The target was a ferrous iron transporter FeoA-like domain-containing protein from Clostridia, possibly a single domain of it. Its site comprised a strand edge, an adjoining helix bearing leucines and an arginine, and a largely nonpolar sheet surface.

Target sequence: MVVPLSQIDVGEWVSVVWVGSEKSMATRLQDLGFSPQEKICCILKGKPGGMRAYLVRNAVIGLRENNIGEIFVQTQSTDS

Starting 80-residue minibinder: SSEEADKALRRNPKVIVLADGDTDEEEVAQFYLDLGRLHLAAVEAAGGSKKDRENLRAFVRQAIAQSDSPEVIRQLKALQ

A model of the two together, with the target as the first chain:
Amino acid sequence: MVVPLSQIDVGEWVSVVWVGSEKSMATRLQDLGFSPQEKICCILKGKPGGMRAYLVRNAVIGLRENNIGEIFVQTQSTDS
Amino acid sequence: SSEEADKALRRNPKVIVLADGDTDEEEVAQFYLDLGRLHLAAVEAAGGSKKDRENLRAFVRQAIAQSDSPEVIRQLKALQ
């Protein structure tokens, strides 16, 4: 299932599908590691509507809500 | 899993915050502090190895360099 990154909880690993930001921002996000098939994980949520941290490649990336809602990911959820 | 995320966090001292002119500096400062506390908790849960503590110190130095809040800097120094 493909959802916005904003729906992912702390500790969940997901795969990036695509970045729907405007071109210049999409390029920046992809350079940071938000590119198709990259596995990433949410590790920290700030206040509601605030910043969140993601593990991407070998870095921790802090993103704001507007960027988080523009990144689309595939859940790796497996029914038991 | 959260264990995989904690391990990745312990091994990665590098943090990048994607910020722009709309970024709330107080929110970013608190975000760095929250990340530092999470990093320390992960290090302690894993037994506090010398390498993990070195990575924590590298993270803290980076976070201090990005902050201009004396209170946040003081609290970050306390994590070392």

All structures and outcomes here were predicted by computer, and none was measured experimentally.

In the starting model, binder Lys14, Ile16 and Leu18 formed backbone hydrogen bonds along target Val60 to Gly62, with the binder's first two helices resting on the surrounding surface. Each round tested a substitution against the reference, the best design up to then.

## Round 1: position 17

The substitution p.Val17Tyr altered a binder strand residue that lay against target Met51. Predicted binding was reduced. Tyrosine kept that contact and reached target Gly62 and Arg64, but the backbone hydrogen bond from binder Lys14 to target Val60 disappeared, and binder Glu27 no longer packed against Met51. The bulky ring may have disturbed the strand pairing.

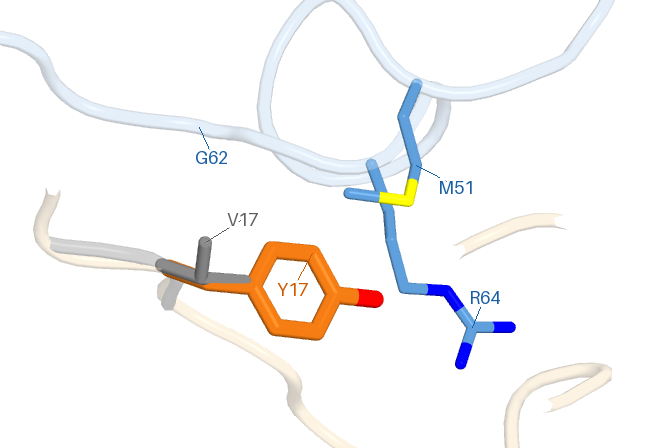
Binder p.Val17Tyr beside target Met51, Gly62 and Arg64, with the old side chain gray, the new one orange and target residues blue. Dashes in these pictures mark polar contacts in a single prediction; the text counts only contacts that most of the models share.

## Round 2: position 9

In the binder's first helix, p.Leu9Gln replaced a leucine that grazed target Ile43 and Val60. The change reduced predicted binding. Glutamine hydrogen-bonded to the target backbone from Arg57 to Ala59, while binder Glu4 left target Trp13 and binder Ala8 left target Leu55. Satisfying the polar amide may have shifted the helix.

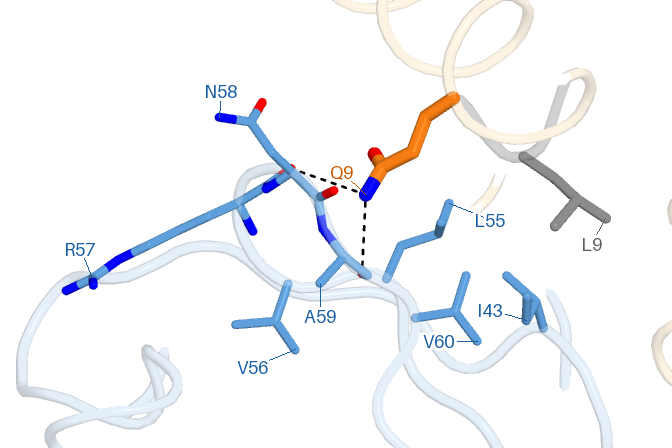
Binder p.Leu9Gln with target Ile43 and the stretch from Leu55 to Val60.

## Round 3: position 34

Binder Asp34, in the second helix, rested on target Leu44 before p.Asp34Thr. Binding was predicted to be reduced. Threonine still met Leu44, but binder Leu38 lost target Ile43. Threonine branches close to the backbone and suits helices poorly, so it may have unsettled the next turn.

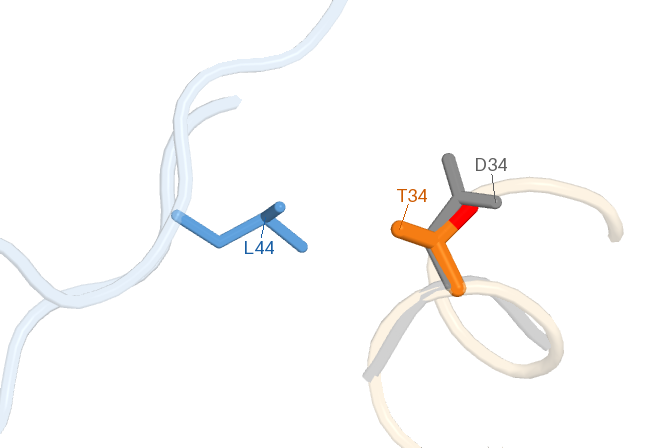
Binder p.Asp34Thr next to target Leu44.

## Round 4: position 17

With p.Val17Phe, the binder valine beside target Met51 became an aromatic without a hydroxyl. The result was reduced predicted binding. Phenylalanine touched target Met51 and Gly62, and the second helix gained some contacts, but the Lys14 bond to target Val60 went again, as did binder Asp20's salt bridge to target Arg64. The loss shared with tyrosine suggested that ring size was the problem.

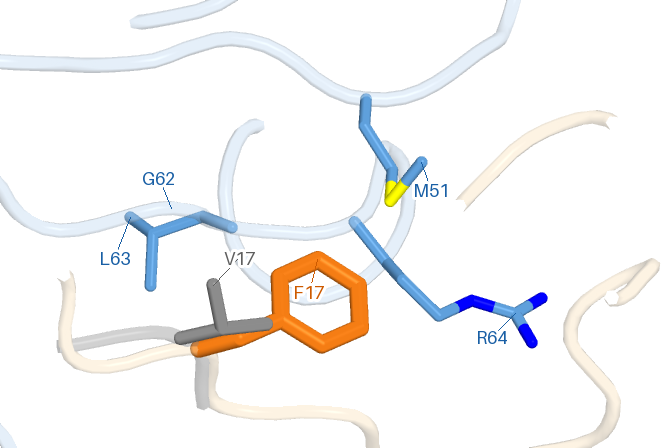
Binder p.Val17Phe with target Met51, Gly62, Leu63 and Arg64.

## Round 5: position 18

Binder Leu18, just past the strand, nestled among target Arg28, Leu29, Leu32 and Leu63 until p.Leu18Arg replaced it. Predicted binding came out reduced. Arginine kept the backbone bond to target Gly62 but missed Leu29 and brought its positive charge near Arg28. Binder Lys14 also lost its bond to target Val60. A poorer fit in this oily pocket, compounded by repulsion, was the likely cause.

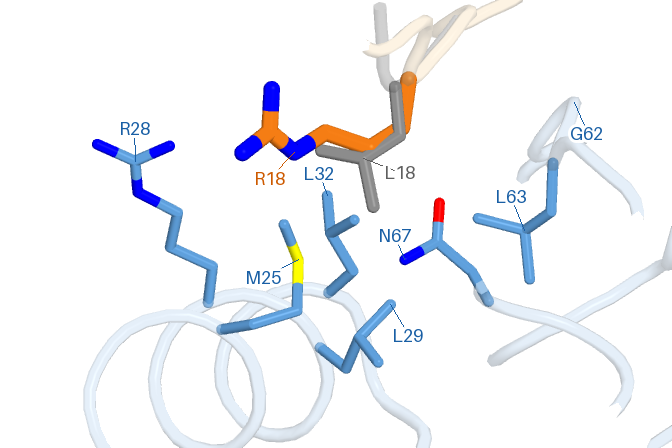
Binder p.Leu18Arg among target residues including Arg28, Leu29, Leu32 and Leu63.

## Round 6: position 12

The substitution p.Asn12Pro changed a binder loop residue that touched target Asn58. It left predicted binding essentially unchanged. The new proline made no lasting contact, but binder Pro13 took over at Asn58. Binder Leu18 gained target Met25, while the second helix lost target Val60 and Ile43. These changes may have roughly cancelled.

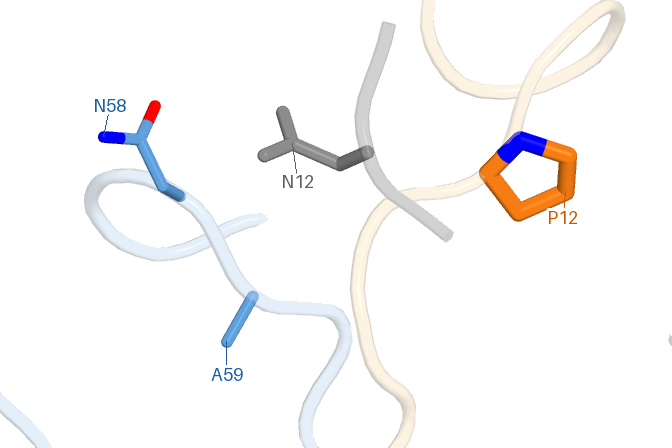
Binder p.Asn12Pro near target Asn58 and Ala59.

## Round 7: position 1

At the binder's amino terminus, p.Ser1Trp replaced a serine that brushed target Gly11 and Trp13. Predicted binding was reduced. Tryptophan settled against target Val10, Gly11 and Ile43, but binder Leu38 lost Ile43 and binder Asp20 lost its salt bridge to target Arg64. The large ring may have competed with Leu38 for the same surface.

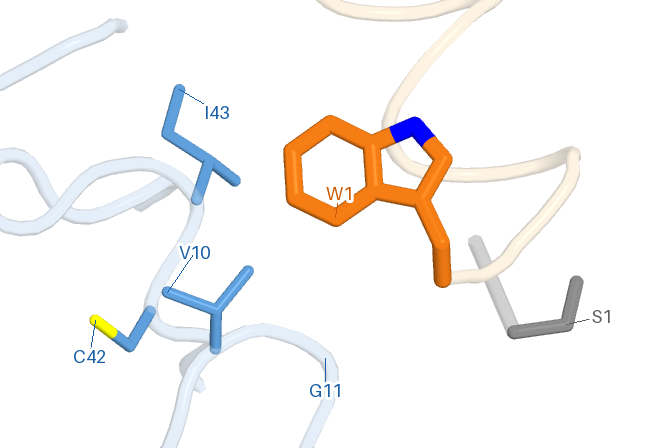
Binder p.Ser1Trp with target Val10, Gly11, Cys42 and Ile43, the old binder overlaid on the new pose.

## Round 8: position 11

Binder Arg11, in the first helix, had no consistent contact with the target before p.Arg11Ala. This substitution improved predicted binding and was carried into a new reference. Alanine stayed clear of the target too, so contacts did not explain the gain. Its preference for helices, or the removal of a charge, may have steadied the binder.

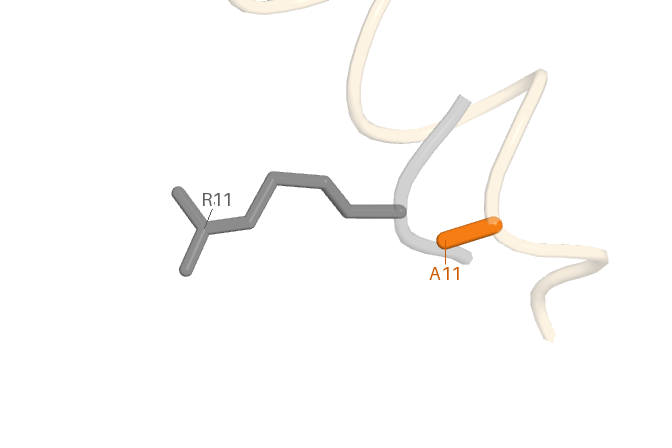
Binder p.Arg11Ala, with no target residue near enough to be drawn.

## Round 9: position 23

In the loop after the binder's strand, p.Thr23Ile replaced a threonine lying against target Arg64. Predicted binding was about unchanged, and the reference kept threonine. Isoleucine only skimmed Arg64, and binder Asp20's salt bridge to it disappeared. That salt bridge therefore seemed dispensable in this setting.

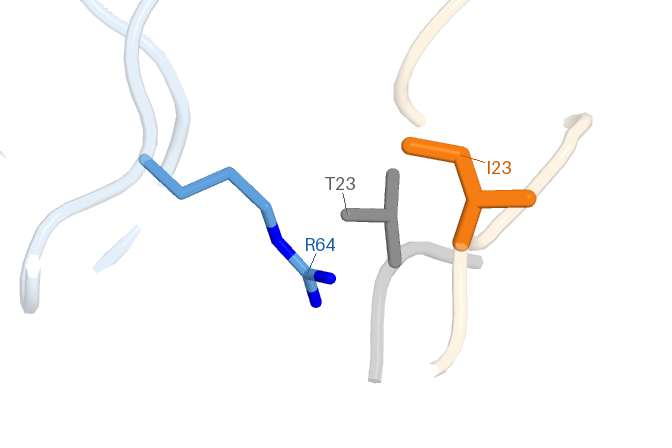
Binder p.Thr23Ile beside target Arg64.

## Round 10: position 4

The substitution p.Glu4Leu fell in the binder's first helix, where glutamate by now made only glancing contact with target Trp13. Binding was predicted to improve, and leucine joined Ala11 in the reference. It lay against Trp13, although binder Ser1 lost a backbone hydrogen bond to that residue. The gain could have come from covering the aromatic ring or simply from removing a charge beside it.

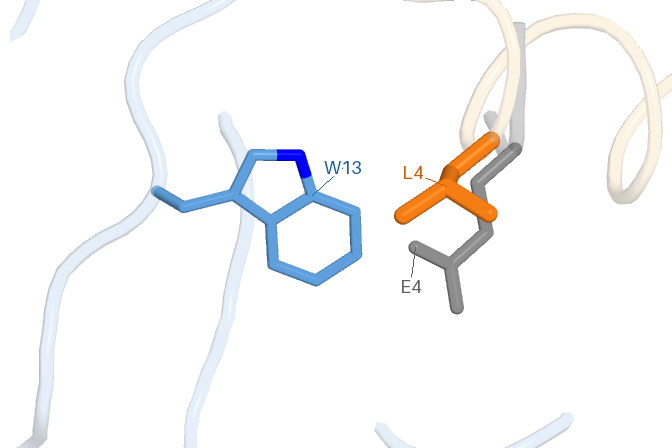
Binder p.Glu4Leu next to target Trp13.

## Round 11: position 15

Binder Val15, in the strand, lightly touched target Val60 and was enlarged by p.Val15Tyr. This reduced predicted binding. Tyrosine made fuller contact with Val60, and binder Phe31 gained target Arg52, so the contacts offered no explanation. The ring may have strained the binder's own packing.

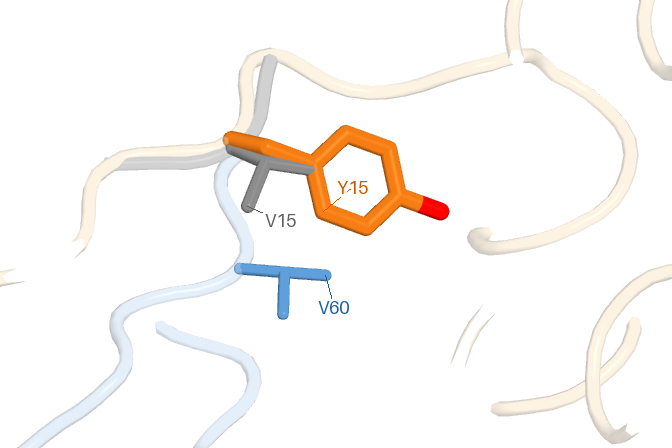
Binder p.Val15Tyr beside target Val60.

## Round 12: position 27

The charge reversal p.Glu27Lys affected a residue in the binder's second helix that leaned on target Met51 and formed a salt bridge with target Arg64. Predicted binding was reduced. Lysine gave up both for a hydrogen bond to the backbone of target Gly49, and binder Leu18 lost target Arg28. Repulsion from Arg64 probably turned the lysine away.

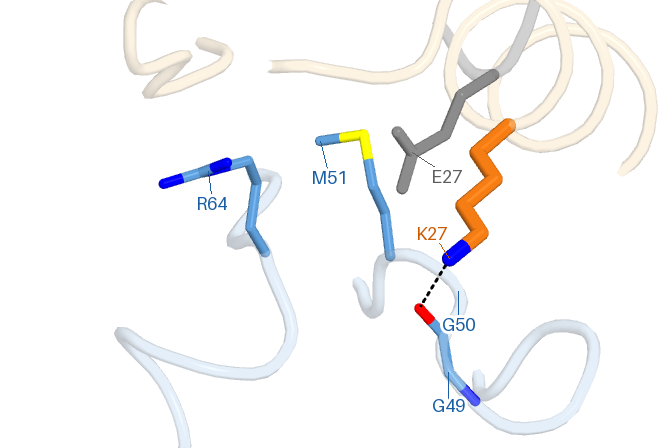
Binder p.Glu27Lys with target Gly49, Gly50, Met51 and Arg64.

## Round 13: position 19

Binder Ala19, in the loop, was only marginally in contact with target Arg28 before p.Ala19Lys. Predicted binding improved, and the reference now carried Leu4, Ala11 and Lys19. The lysine's backbone hydrogen-bonded to Arg28. Since alanine has the same backbone atoms, the side chain probably acted indirectly, perhaps by adjusting the loop's shape.

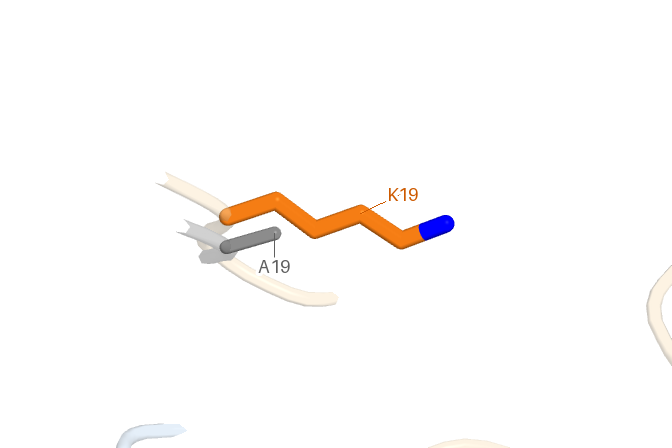
Binder p.Ala19Lys, with no target residue close enough to appear.

## Round 14: position 18

The substitution p.Leu18Ile put an isomer in place of the binder leucine held among target Met25, Arg28, Leu29, Leu32 and Leu63. Predicted binding was greatly reduced. Like arginine, isoleucine failed to reach Leu29. Binder Pro13, Ile16 and Lys19 also lost their respective contacts with target Val60, Leu32 and Arg28. The pocket apparently needed leucine's shape as well as its hydrophobicity, and branching nearer the backbone may have displaced the neighbors.

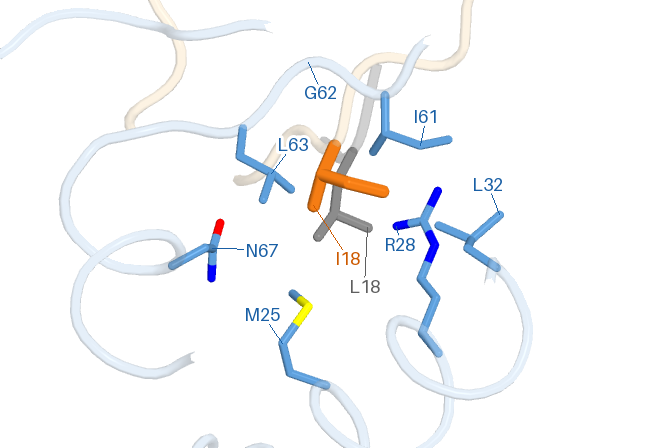
Binder p.Leu18Ile among target residues including Met25, Arg28, Leu32 and Leu63.

## Round 15: position 4

With p.Leu4Ala, the binder leucine resting on target Trp13 was trimmed to a methyl group. There was no clear change in predicted binding, and leucine stayed in the reference. Alanine scarcely reached Trp13, which suggested that the earlier gain here owed more to losing glutamate than to covering the ring.

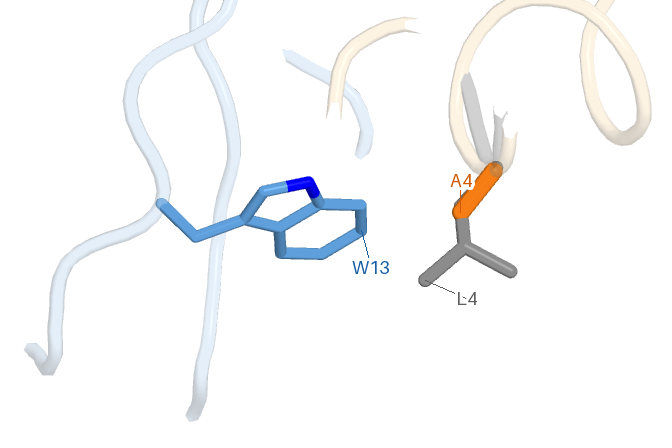
Binder p.Leu4Ala next to target Trp13.

## Round 16: position 22

In the binder loop, p.Asp22Pro replaced an aspartate that by then only brushed target Arg64. The outcome was reduced predicted binding. Proline's backbone hydrogen-bonded to Arg64, but binder Asp20 traded its salt bridge there for contacts with target Met25 and Asn67. Binder Leu18 gained Asn67 and lost target Arg28. The rigid ring probably reshaped the loop and altered how Leu18 sat.

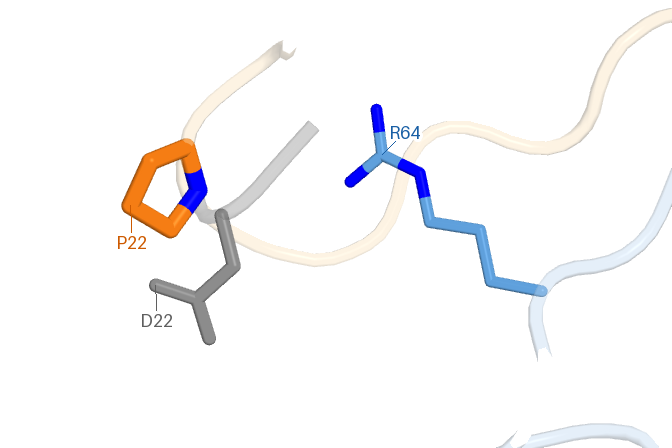
Binder p.Asp22Pro beside target Arg64.

## The final design

The best design overall was the reference from round 13, p.Glu4Leu/p.Arg11Ala/p.Ala19Lys. Its predicted binding was greatly improved over the start, and its interface was modelled with confidence.

Final sequence: SSELADKALRANPKVIVLKDGDTDEEEVAQFYLDLGRLHLAAVEAAGGSKKDRENLRAFVRQAIAQSDSPEVIRQLKALQ

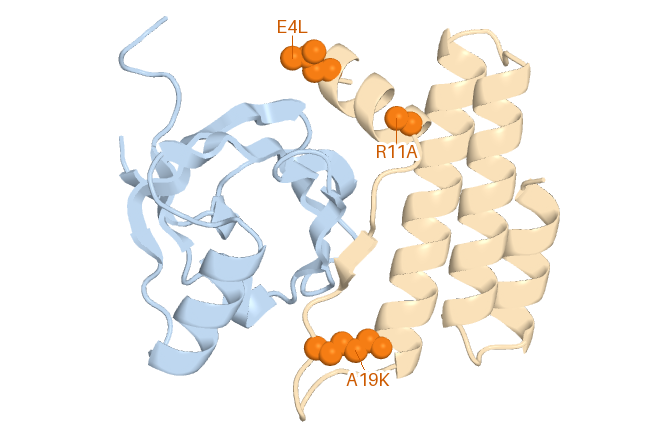
The whole final complex, with the target pale blue, the binder pale orange and side chains that differ from the start as orange spheres.

## What the target wants

The predictions favored a binder that paired its backbone with target Val60 and Gly62 through Lys14, Ile16 and Leu18, with Ile16 covering target Leu32 and Ile61. Position 18 was the most sensitive tested, preferring leucine that reached target Leu29. Binder positions 15 and 17 favored compact valines.

In the second helix, nonpolar Phe31, Leu35 and Leu38 covered the sheet around target Ile43, Leu44 and Met51, though none was substituted. Glutamate was preferred to lysine at binder position 27, near target Arg64. At the margins, the predictions favored an uncharged residue at position 4, alanine at 11 and lysine at 19.

They disfavored aromatic rings at binder positions 1, 15 and 17, arginine or isoleucine at 18, glutamine at 9, threonine at 34 and proline at 22. Added contacts often came with reduced predicted binding, particularly when the strand pairing or existing packing gave way.